# Fitting a minibinder to Peptidase P60

How does a small helical protein grip a surface that is both greasy and charged? The site considered here, on Peptidase P60 from *Robiginitomaculum* sp., mixes tryptophan, tyrosine and methionine with arginines and an aspartate. A binder has to cover nonpolar surface while leaving charged groups with either a partner or access to water.

The target sequence: MPATDLSSQIVEEVKSWVGTPYRHQASVKGAGCDCLGLVRGVWRSLYKNEPALLPVYSPDWAERSQSELLKNAAEQFLYPVSKPQIASVLLFRMDAASPVKHCGILINQHEFVHAYWNRSVACSAYGRWWKSRLAGAYNFPEIE

The starting binder, 82 residues long: SRAEYKAEMTPLARKLVRELKYYLANSPFSEAARAYLRSILQSVEDFLEDDNPDDMQLDAQITSRRNLQRIVRRERRRLARQ

A model of the two together, with the target as the first chain:
Amino acid sequence: MPATDLSSQIVEEVKSWVGTPYRHQASVKGAGCDCLGLVRGVWRSLYKNEPALLPVYSPDWAERSQSELLKNAAEQFLYPVSKPQIASVLLFRMDAASPVKHCGILINQHEFVHAYWNRSVACSAYGRWWKSRLAGAYNFPEIE
Amino acid sequence: SRAEYKAEMTPLARKLVRELKYYLANSPFSEAARAYLRSILQSVEDFLEDDNPDDMQLDAQITSRRNLQRIVRRERRRLARQ
């Protein structure tokens, strides 16, 4: 049987996380994850490992950190693209003066999946509000 | 439902747009305060254009109104001391 392409695998995986409760620094499908933890979970599904040497971050990094921890991790482990594609990791700045503190994964032309603080993993419309906050798009490495 | 919540918040968001435009047009607020008001205005206008806002967009509207009130009070105190 032909193998499912990488984008389809990513989309199927991230959708299976919908409903996972938010939990800071967690990455356990169904039990808890944060926005980075969602992306880490998809990574494990694809490559059967963890991204190496993730930065240590404080419990309040999503609200108080001034460093670009999330953007730097994306630059280290993923491939930047000029336009979001299906299965791209999307990075968001909540305002222009803030570091990137939020991310999700585009699952079709109109929707992305993300984990939001004090909620659960959910599918959201990728509309003007989110598009105007886009700070970068990145693709997972191909599998050999 | 999410649509019901959007419908409840829409009149409040439209009022917030009117207030923000009023302050930007009529108040001698500092440039730092004006820049912050413009960022709030953009966020509220983006919310109004989105037919299906998510929980983050909804929470952002609550925060934006609170932050507007705080900034206006602070700027009024600053101006009153001149």

Every structure and outcome here is a computer model's reading of the interface, and none comes from an experiment. Each design is made from the current lead and compared with it. The first lead is the starting binder, which the model cannot place on the target with confidence. All swaps are in the binder, and residues numbered above 82 belong to the target.

## Design 1: D54E/Q57R

Q: What comes of D54E/Q57R, which lengthens an acid in the loop before helix 3 and adds a positive charge to that helix?

A: Predicted binding is reduced. Neither version has a reliable placement, so there are no contacts to compare and no way to blame either swap. The starting binder remains the lead.

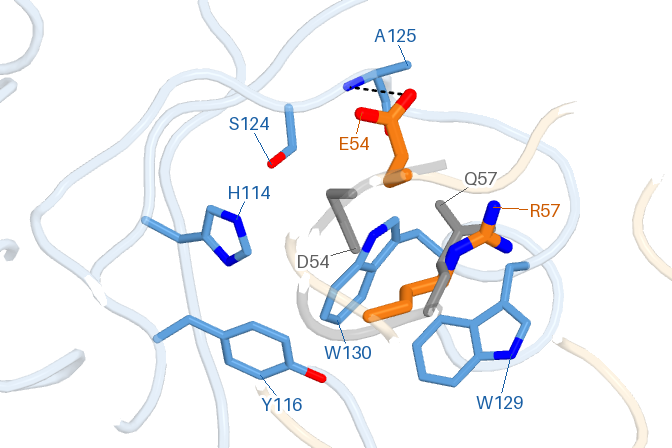
D54E/Q57R near the target's Tyr116, Ser124, Trp129 and Trp130, with old side chains in gray, new ones in orange and target residues in blue. The close-ups each come from a single predicted structure, whose polar contacts are dashed; the text goes by what most predictions agree on, which may be fewer bonds.

## Design 2: D46L

Q: How does the binder fare when D46L replaces an acid in helix 2 with a hydrophobic residue of similar size?

A: Predicted binding is improved. With Asp46 the docking was uncertain, whereas Leu46 rests against the target's Arg128 and Trp129. Leucine probably suits the tryptophan ring and the hydrocarbon stem of the arginine, where a carboxylate would be costly to strip of water. This becomes the current lead.

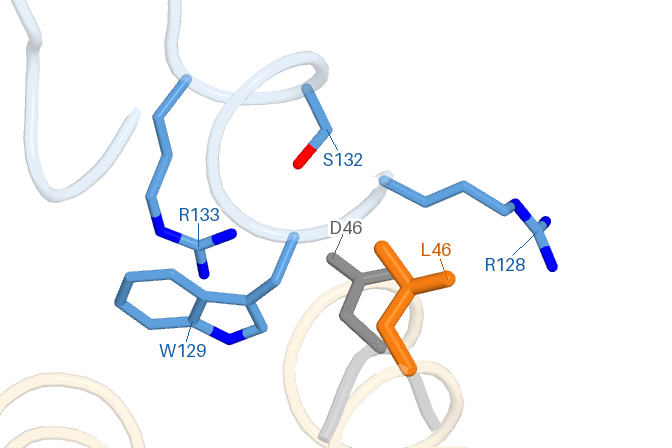
D46L beside the target's Arg128 and Trp129.

## Design 3: Q57Y

Q: What does an aromatic ring do in helix 3, introduced by Q57Y?

A: It brings a large predicted loss. Gln57 lies against the target's Trp129, but with tyrosine the model no longer finds a dependable arrangement. The ring may be too bulky for this spot. Gln57 stays.

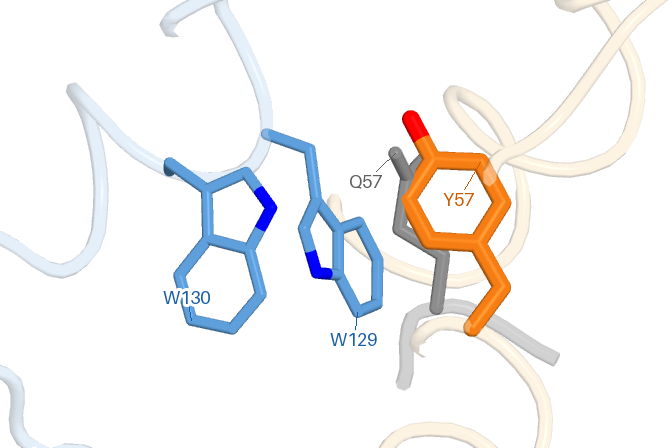
Q57Y with the target's Trp129 and Trp130.

## Design 4: Q57L

Q: And Q57L, a smaller hydrophobic residue at the same position?

A: Predicted binding is again sharply reduced. Glutamine's contact with the target's Trp129 gives way to an uncertain placement. Since leucine is close to glutamine in size, bulk alone is an unlikely explanation for both results. The position may need glutamine's slender shape or its polar amide, and the lead keeps it.

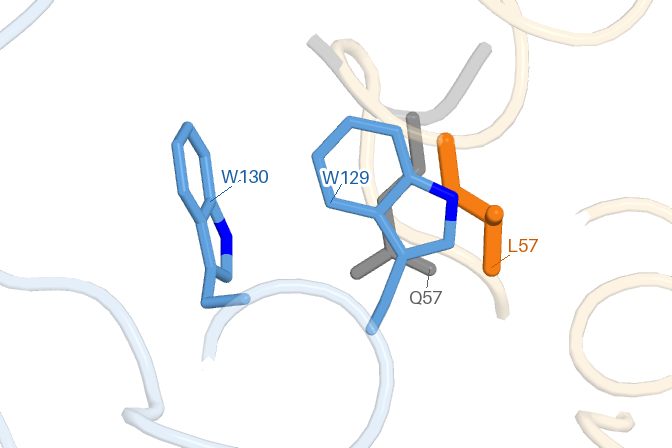
Q57L with the target's Trp129 and Trp130.

## Design 5: Q42R

Q: What happens when Q42R puts a positive charge on helix 2?

A: The result is a large predicted gain. Gln42 only grazed the target's Ser132, while Arg42 sits near the target's Arg128, a pairing that would ordinarily repel. Elsewhere, the binder's Tyr36 gains a hydrogen bond to the target's Asp95. The local contacts do not explain the gain, which may reflect a shift in how the helix sits. This design takes over as the lead.

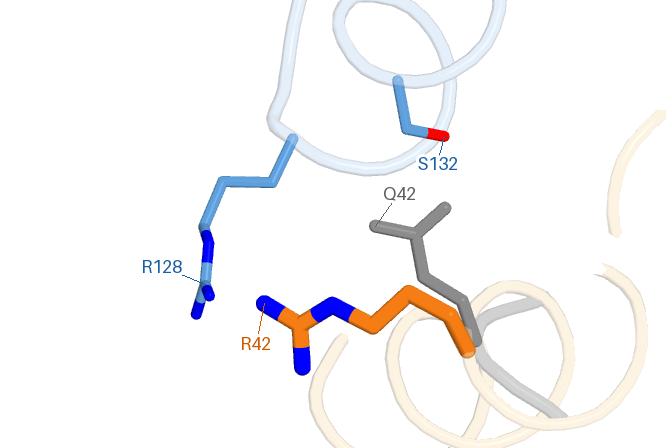
Q42R near the target's Arg128 and Ser132.

## Design 6: D55M

Q: What is the effect of D55M, which removes a charge early in helix 3?

A: Predicted binding is essentially unchanged. Asp55 touches the target's Tyr116 and forms a salt bridge with its Arg119. Met55 simply leans on Arg119, and the binder's Asp54 loses touch with the target's Trp130. The salt bridge appears dispensable, perhaps because nonpolar contact substitutes for it. The swap is not kept.

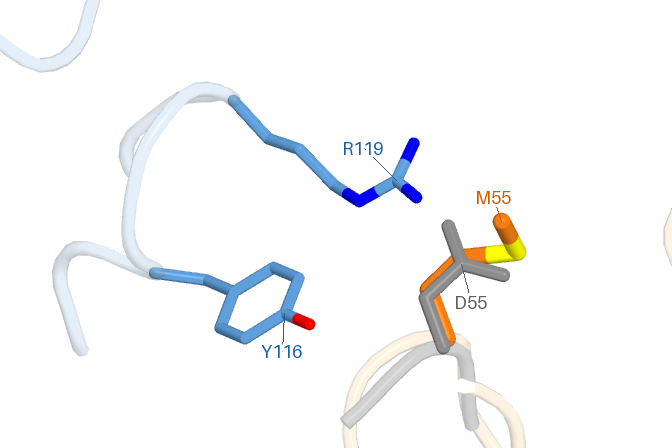
D55M beside the target's Tyr116 and Arg119.

## Design 7: E19L

Q: How does E19L, an acid exchanged for leucine in helix 1, affect the design?

A: Predicted binding is greatly reduced. Neither Glu19 nor Leu19 makes consistent contact with the target, so the interface offers no explanation. The glutamate might help the binder hold its own fold. The lead retains it.

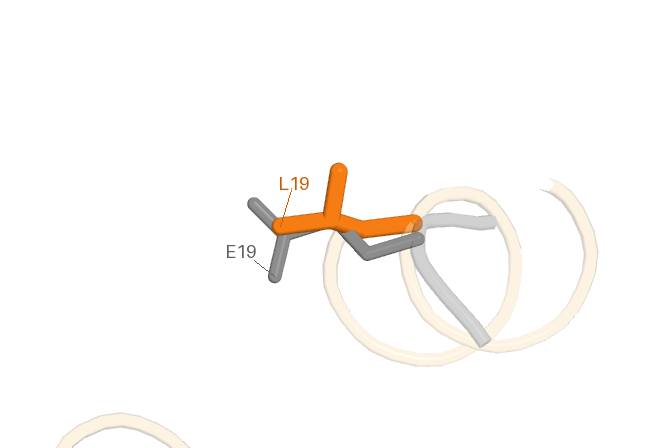
E19L, with no target residue close enough to be drawn.

## Design 8: A60Y/Q61M

Q: What follows from A60Y/Q61M, two neighboring swaps in helix 3?

A: A large predicted loss follows. Tyr60 contacts the target's Trp129, as Ala60 did, while Met61 gives up the light touch that Gln61 had on that ring. The binder's Asp55 now rests on the target's Arg119, but its Tyr36 loses the hydrogen bond to the target's Asp95. Either swap, or the combination, could be responsible, and the pair is dropped.

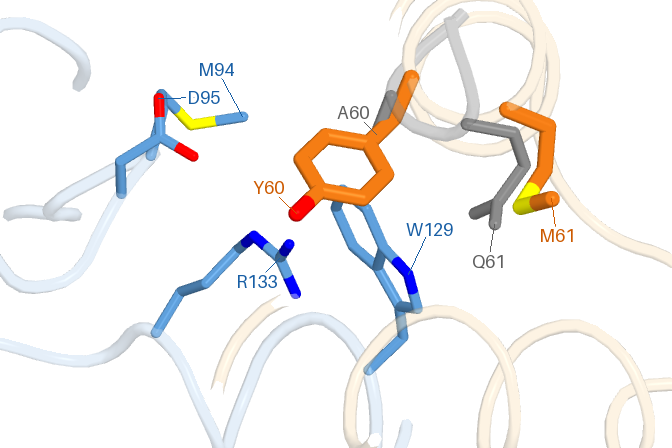
A60Y/Q61M near the target's Met94, Asp95 and Trp129.

## Design 9: P11A/A60Y

Q: What if the same tyrosine comes with a helix 1 swap, as P11A/A60Y?

A: This pairing yields a predicted gain. Ala60 reached only the target's Trp129, whereas Tyr60 lies against both Trp129 and Met94 and hydrogen bonds to the Met94 backbone. The binder's Asp55 gains contact with the target's Arg119, and its Met56 loses contact with the target's His114.

Tyrosine offers a ring for nonpolar surface and a hydroxyl for the backbone. Position 11 stays off the interface, though replacing proline may steady helix 1. The credit cannot be divided, and both swaps enter the current lead.

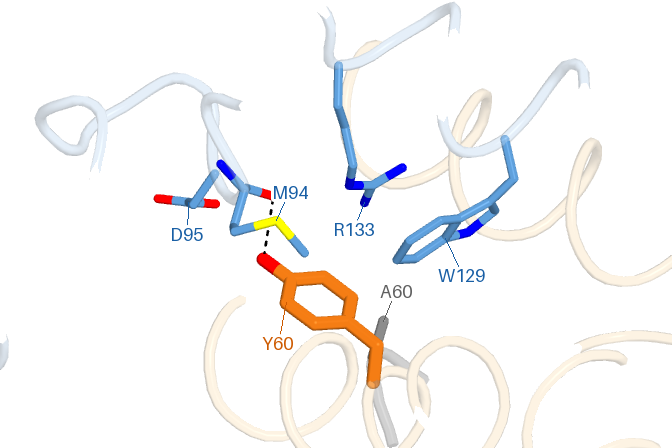
A60Y with the target's Met94, Asp95 and Trp129.

## Design 10: S39I

Q: What does S39I, a bulkier and greasier residue in helix 2, do?

A: It leaves predicted binding about where it was. Ile39 sits against the target's Ala96, which Ser39 only brushed, and the binder's Ser43 gains a hydrogen bond to the target's Trp129. However, the binder's Tyr36 loses contact with the target's Ala97, and its Asn67 loses a hydrogen bond to Asp95. These changes may cancel out. Ser39 stays.

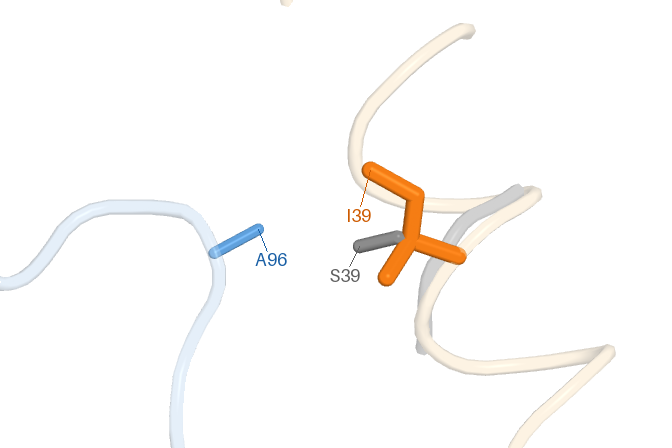
S39I next to the target's Ala96.

## Design 11: Y5K

Q: How does the design respond to Y5K, near the start of helix 1?

A: Predicted binding is effectively unchanged. Tyr5 just skims the target's Arg119, and Lys5 brings a positive charge near it. At the edge of the interface, water probably softens the repulsion. The lead stays as it is.

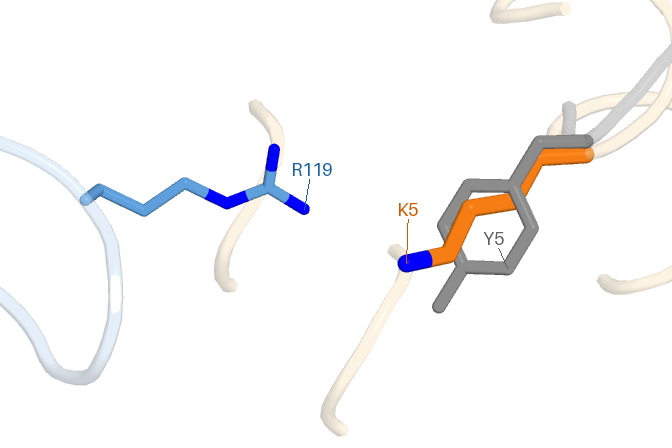
Y5K near the target's Arg119.

## Design 12: L46R

Q: What happens when L46R places a long, charged side chain in helix 2?

A: The predicted loss is large. Leu46 nestles against the target's Arg128 and Trp129, while the Arg46 variant cannot be docked with confidence. The same was true with aspartate here, which suggests that this patch disfavors charge of either sign. Leucine is retained.

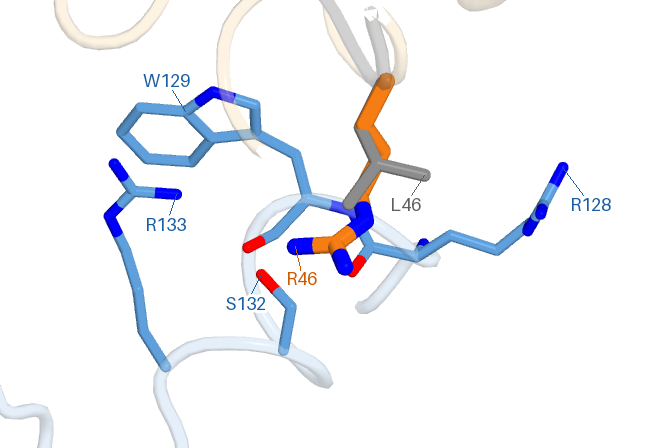
L46R, laid onto the earlier design's pose, with the target's Arg128 and Trp129.

## Design 13: Y60G

Q: What is the result of Y60G, which removes a helix 3 side chain entirely?

A: Predicted binding is reduced. Gly60 has none of tyrosine's contacts with the target's Met94 and Trp129. The binder also loses the backbone hydrogen bond between its Ser43 and Trp129, and the salt bridge from its Asp59 to the target's Arg119. This supports a role for Tyr60, although glycine may also loosen the helix. The tyrosine stays.

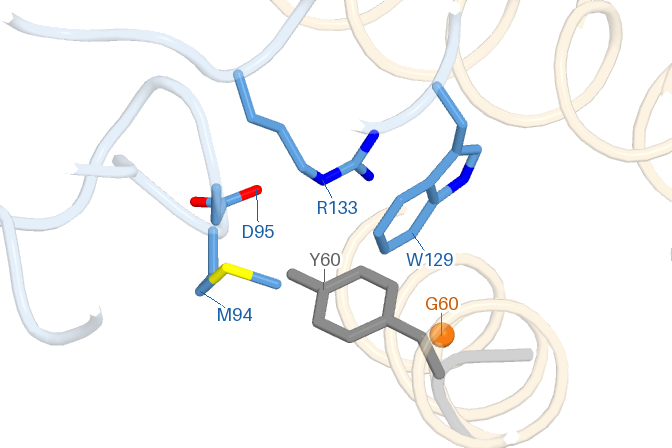
Y60G with the target's Met94 and Trp129.

## Design 14: R42Q

Q: What does R42Q do, restoring the original glutamine in helix 2?

A: Predicted binding holds roughly steady. The positive charge beside the target's Arg128 disappears, and Gln42 makes no lasting contact. Arginine's earlier benefit therefore seems to depend on context, and may matter less now that Ala11 and Tyr60 are present. The lead keeps Arg42.

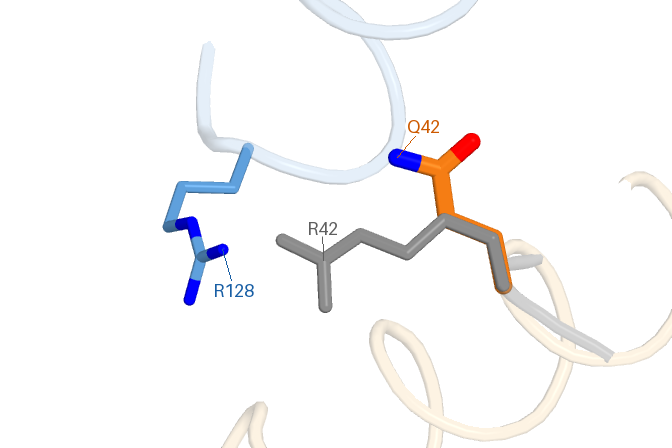
R42Q near the target's Arg128.

## Design 15: D59E

Q: What comes of D59E, which lengthens a helix 3 acid by one carbon?

A: There is no clear predicted gain or loss. Asp59 touches and hydrogen bonds to the target's Tyr116 and forms a salt bridge with Arg119, none of which Glu59 maintains. The binder's Asp54 also loses a hydrogen bond to the target's Ser124, and its Met56 loses contact with Met94. The contacts do not explain why this costs so little. Asp59 remains.

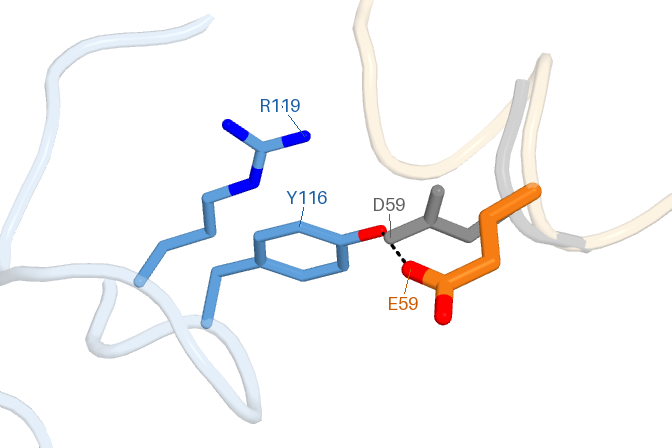
D59E beside the target's Tyr116 and Arg119.

## Design 16: S39G/Y60E

Q: How does S39G/Y60E fare, with glycine in helix 2 and an acid in helix 3?

A: It gives a predicted loss. Gly39 lacks serine's faint contact with the target's Ala96. Glu60 still touches the target's Trp129 but loses both of tyrosine's interactions with Met94. The binder's Tyr36 also comes away from the target's Ala96 and Ala97, and its Asn67 no longer hydrogen bonds to Asp95. A weaker hold on this target loop is a plausible cause, but neither swap can be singled out. Neither is kept.

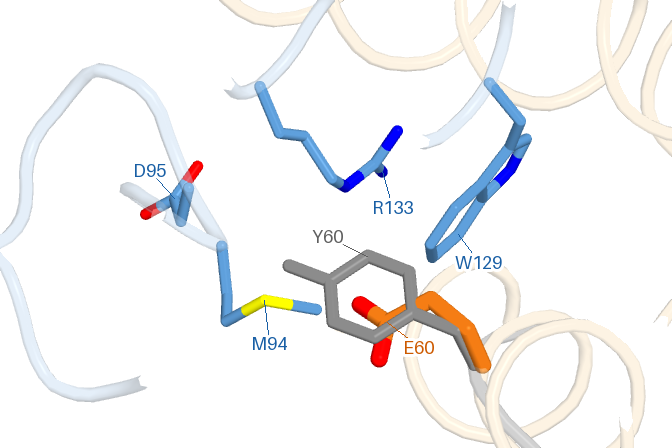
Y60E with the target's Met94, Asp95 and Trp129.

## Design 17: S43T/L46M

Q: What about S43T/L46M, two conservative swaps in helix 2?

A: Predicted binding is reduced. Ser43 has a backbone hydrogen bond with the target's Trp129 and a hydrogen bond to Arg133, whereas Thr43 merely rests against Arg133. Met46 keeps leucine's contacts with the target's Arg128 and Trp129 and adds Ser132, while the binder's Arg42 is no longer near Arg128. The missing hydrogen bonds may matter, but so may methionine's flexibility. The lead is unaltered.

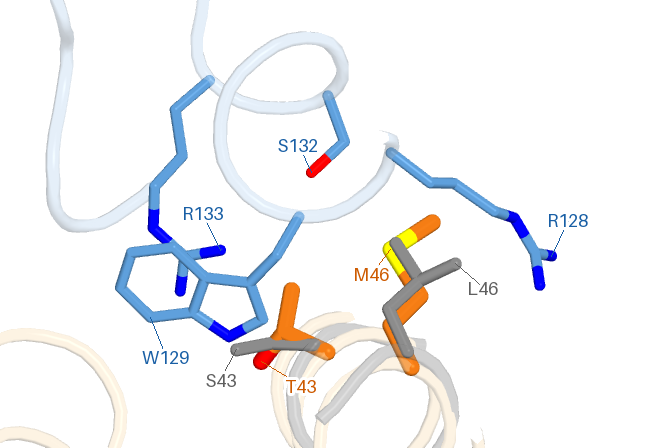
S43T/L46M with the target's Arg128, Trp129, Ser132 and Arg133.

## Design 18: D55E

Q: What does a longer acid do early in helix 3, with D55E?

A: Predicted binding stays about the same. In the current lead, Asp55 touches the target's Arg119 without a salt bridge, and Glu55 adds one. As with methionine here, the outcome suggests that this charge pair contributes little. The swap is not adopted.

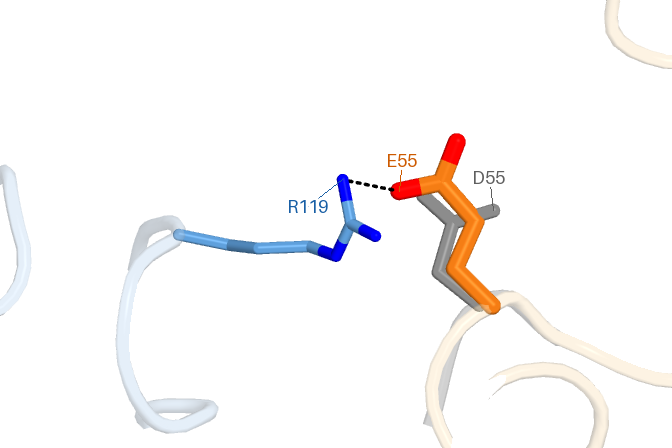
D55E next to the target's Arg119.

## Design 19: L46F

Q: How does an aromatic ring perform in helix 2, with L46F?

A: Predicted binding is essentially unchanged. Phe46 covers the target's Arg128 and Trp129, as leucine does, and also reaches Ser132. The binder's Ser43 trades its backbone hydrogen bond with Trp129 for another hydrogen bond to that residue, its Tyr36 leaves the target's Ala97, and its Arg42 is no longer near Arg128. The patch seems to accept a larger hydrophobic group without rewarding it. Leu46 stays.

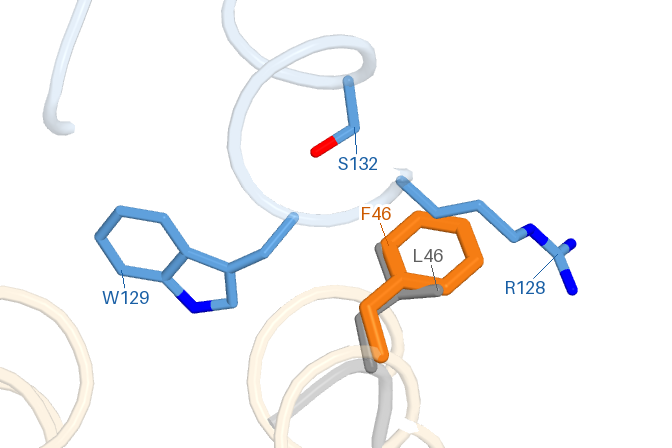
L46F with the target's Arg128, Trp129 and Ser132.

## What this target wants

The best overall is design 9, carrying P11A/Q42R/D46L/A60Y. Its predicted binding is greatly improved over the start, and its interface is modelled with confidence.

Its sequence: SRAEYKAEMTALARKLVRELKYYLANSPFSEAARAYLRSILRSVELFLEDDNPDDMQLDYQITSRRNLQRIVRRERRRLARQ

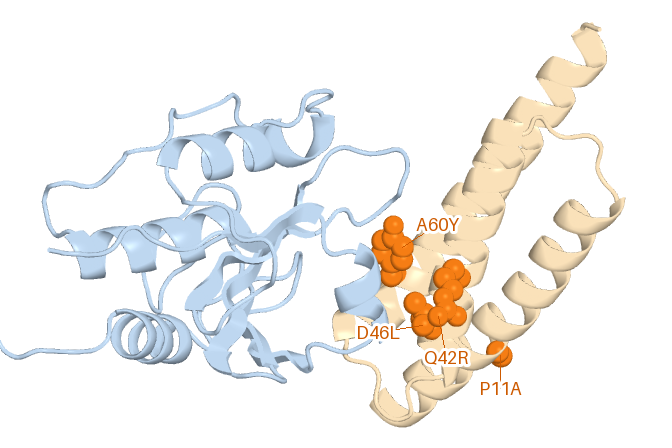
The whole final complex, with the target in pale blue, the binder in pale orange and the side chains that differ from the start as orange spheres.

The predictions favor a binder that surrounds the target's Trp129 from helices 2 and 3. Position 46 suits a hydrophobic side chain, with leucine and phenylalanine about equal. Position 57 favors glutamine over tyrosine or leucine. At position 60 the favored residue is tyrosine, which spans the target's Trp129 and Met94 and bonds to the Met94 backbone. The binder's Ser43 adds hydrogen bonds to Trp129 and Arg133, though it was never swapped alone.

Other modelled contacts surround this core, their importance untested by single swaps. The binder's Tyr36 and Asn67 hydrogen bond to the target's Asp95, Glu49 pairs with the target's Arg128, and Asp54 bonds to the target's Ser124 and Trp130. The binder's Met56 settles among the target's Met94, His102, Tyr116 and Trp130.

Binder positions 5, 39, 55 and 59 tolerate the single swaps tried, so the predictions place little weight on any one salt bridge to the target's Arg119. Arg42 helps in an early lead but is replaceable in the final one. The predictions argue against charge at position 46, hydrophobic replacements for Gln57 and glycine at position 60. They also favor keeping Glu19 over leucine, even though it lies away from the target.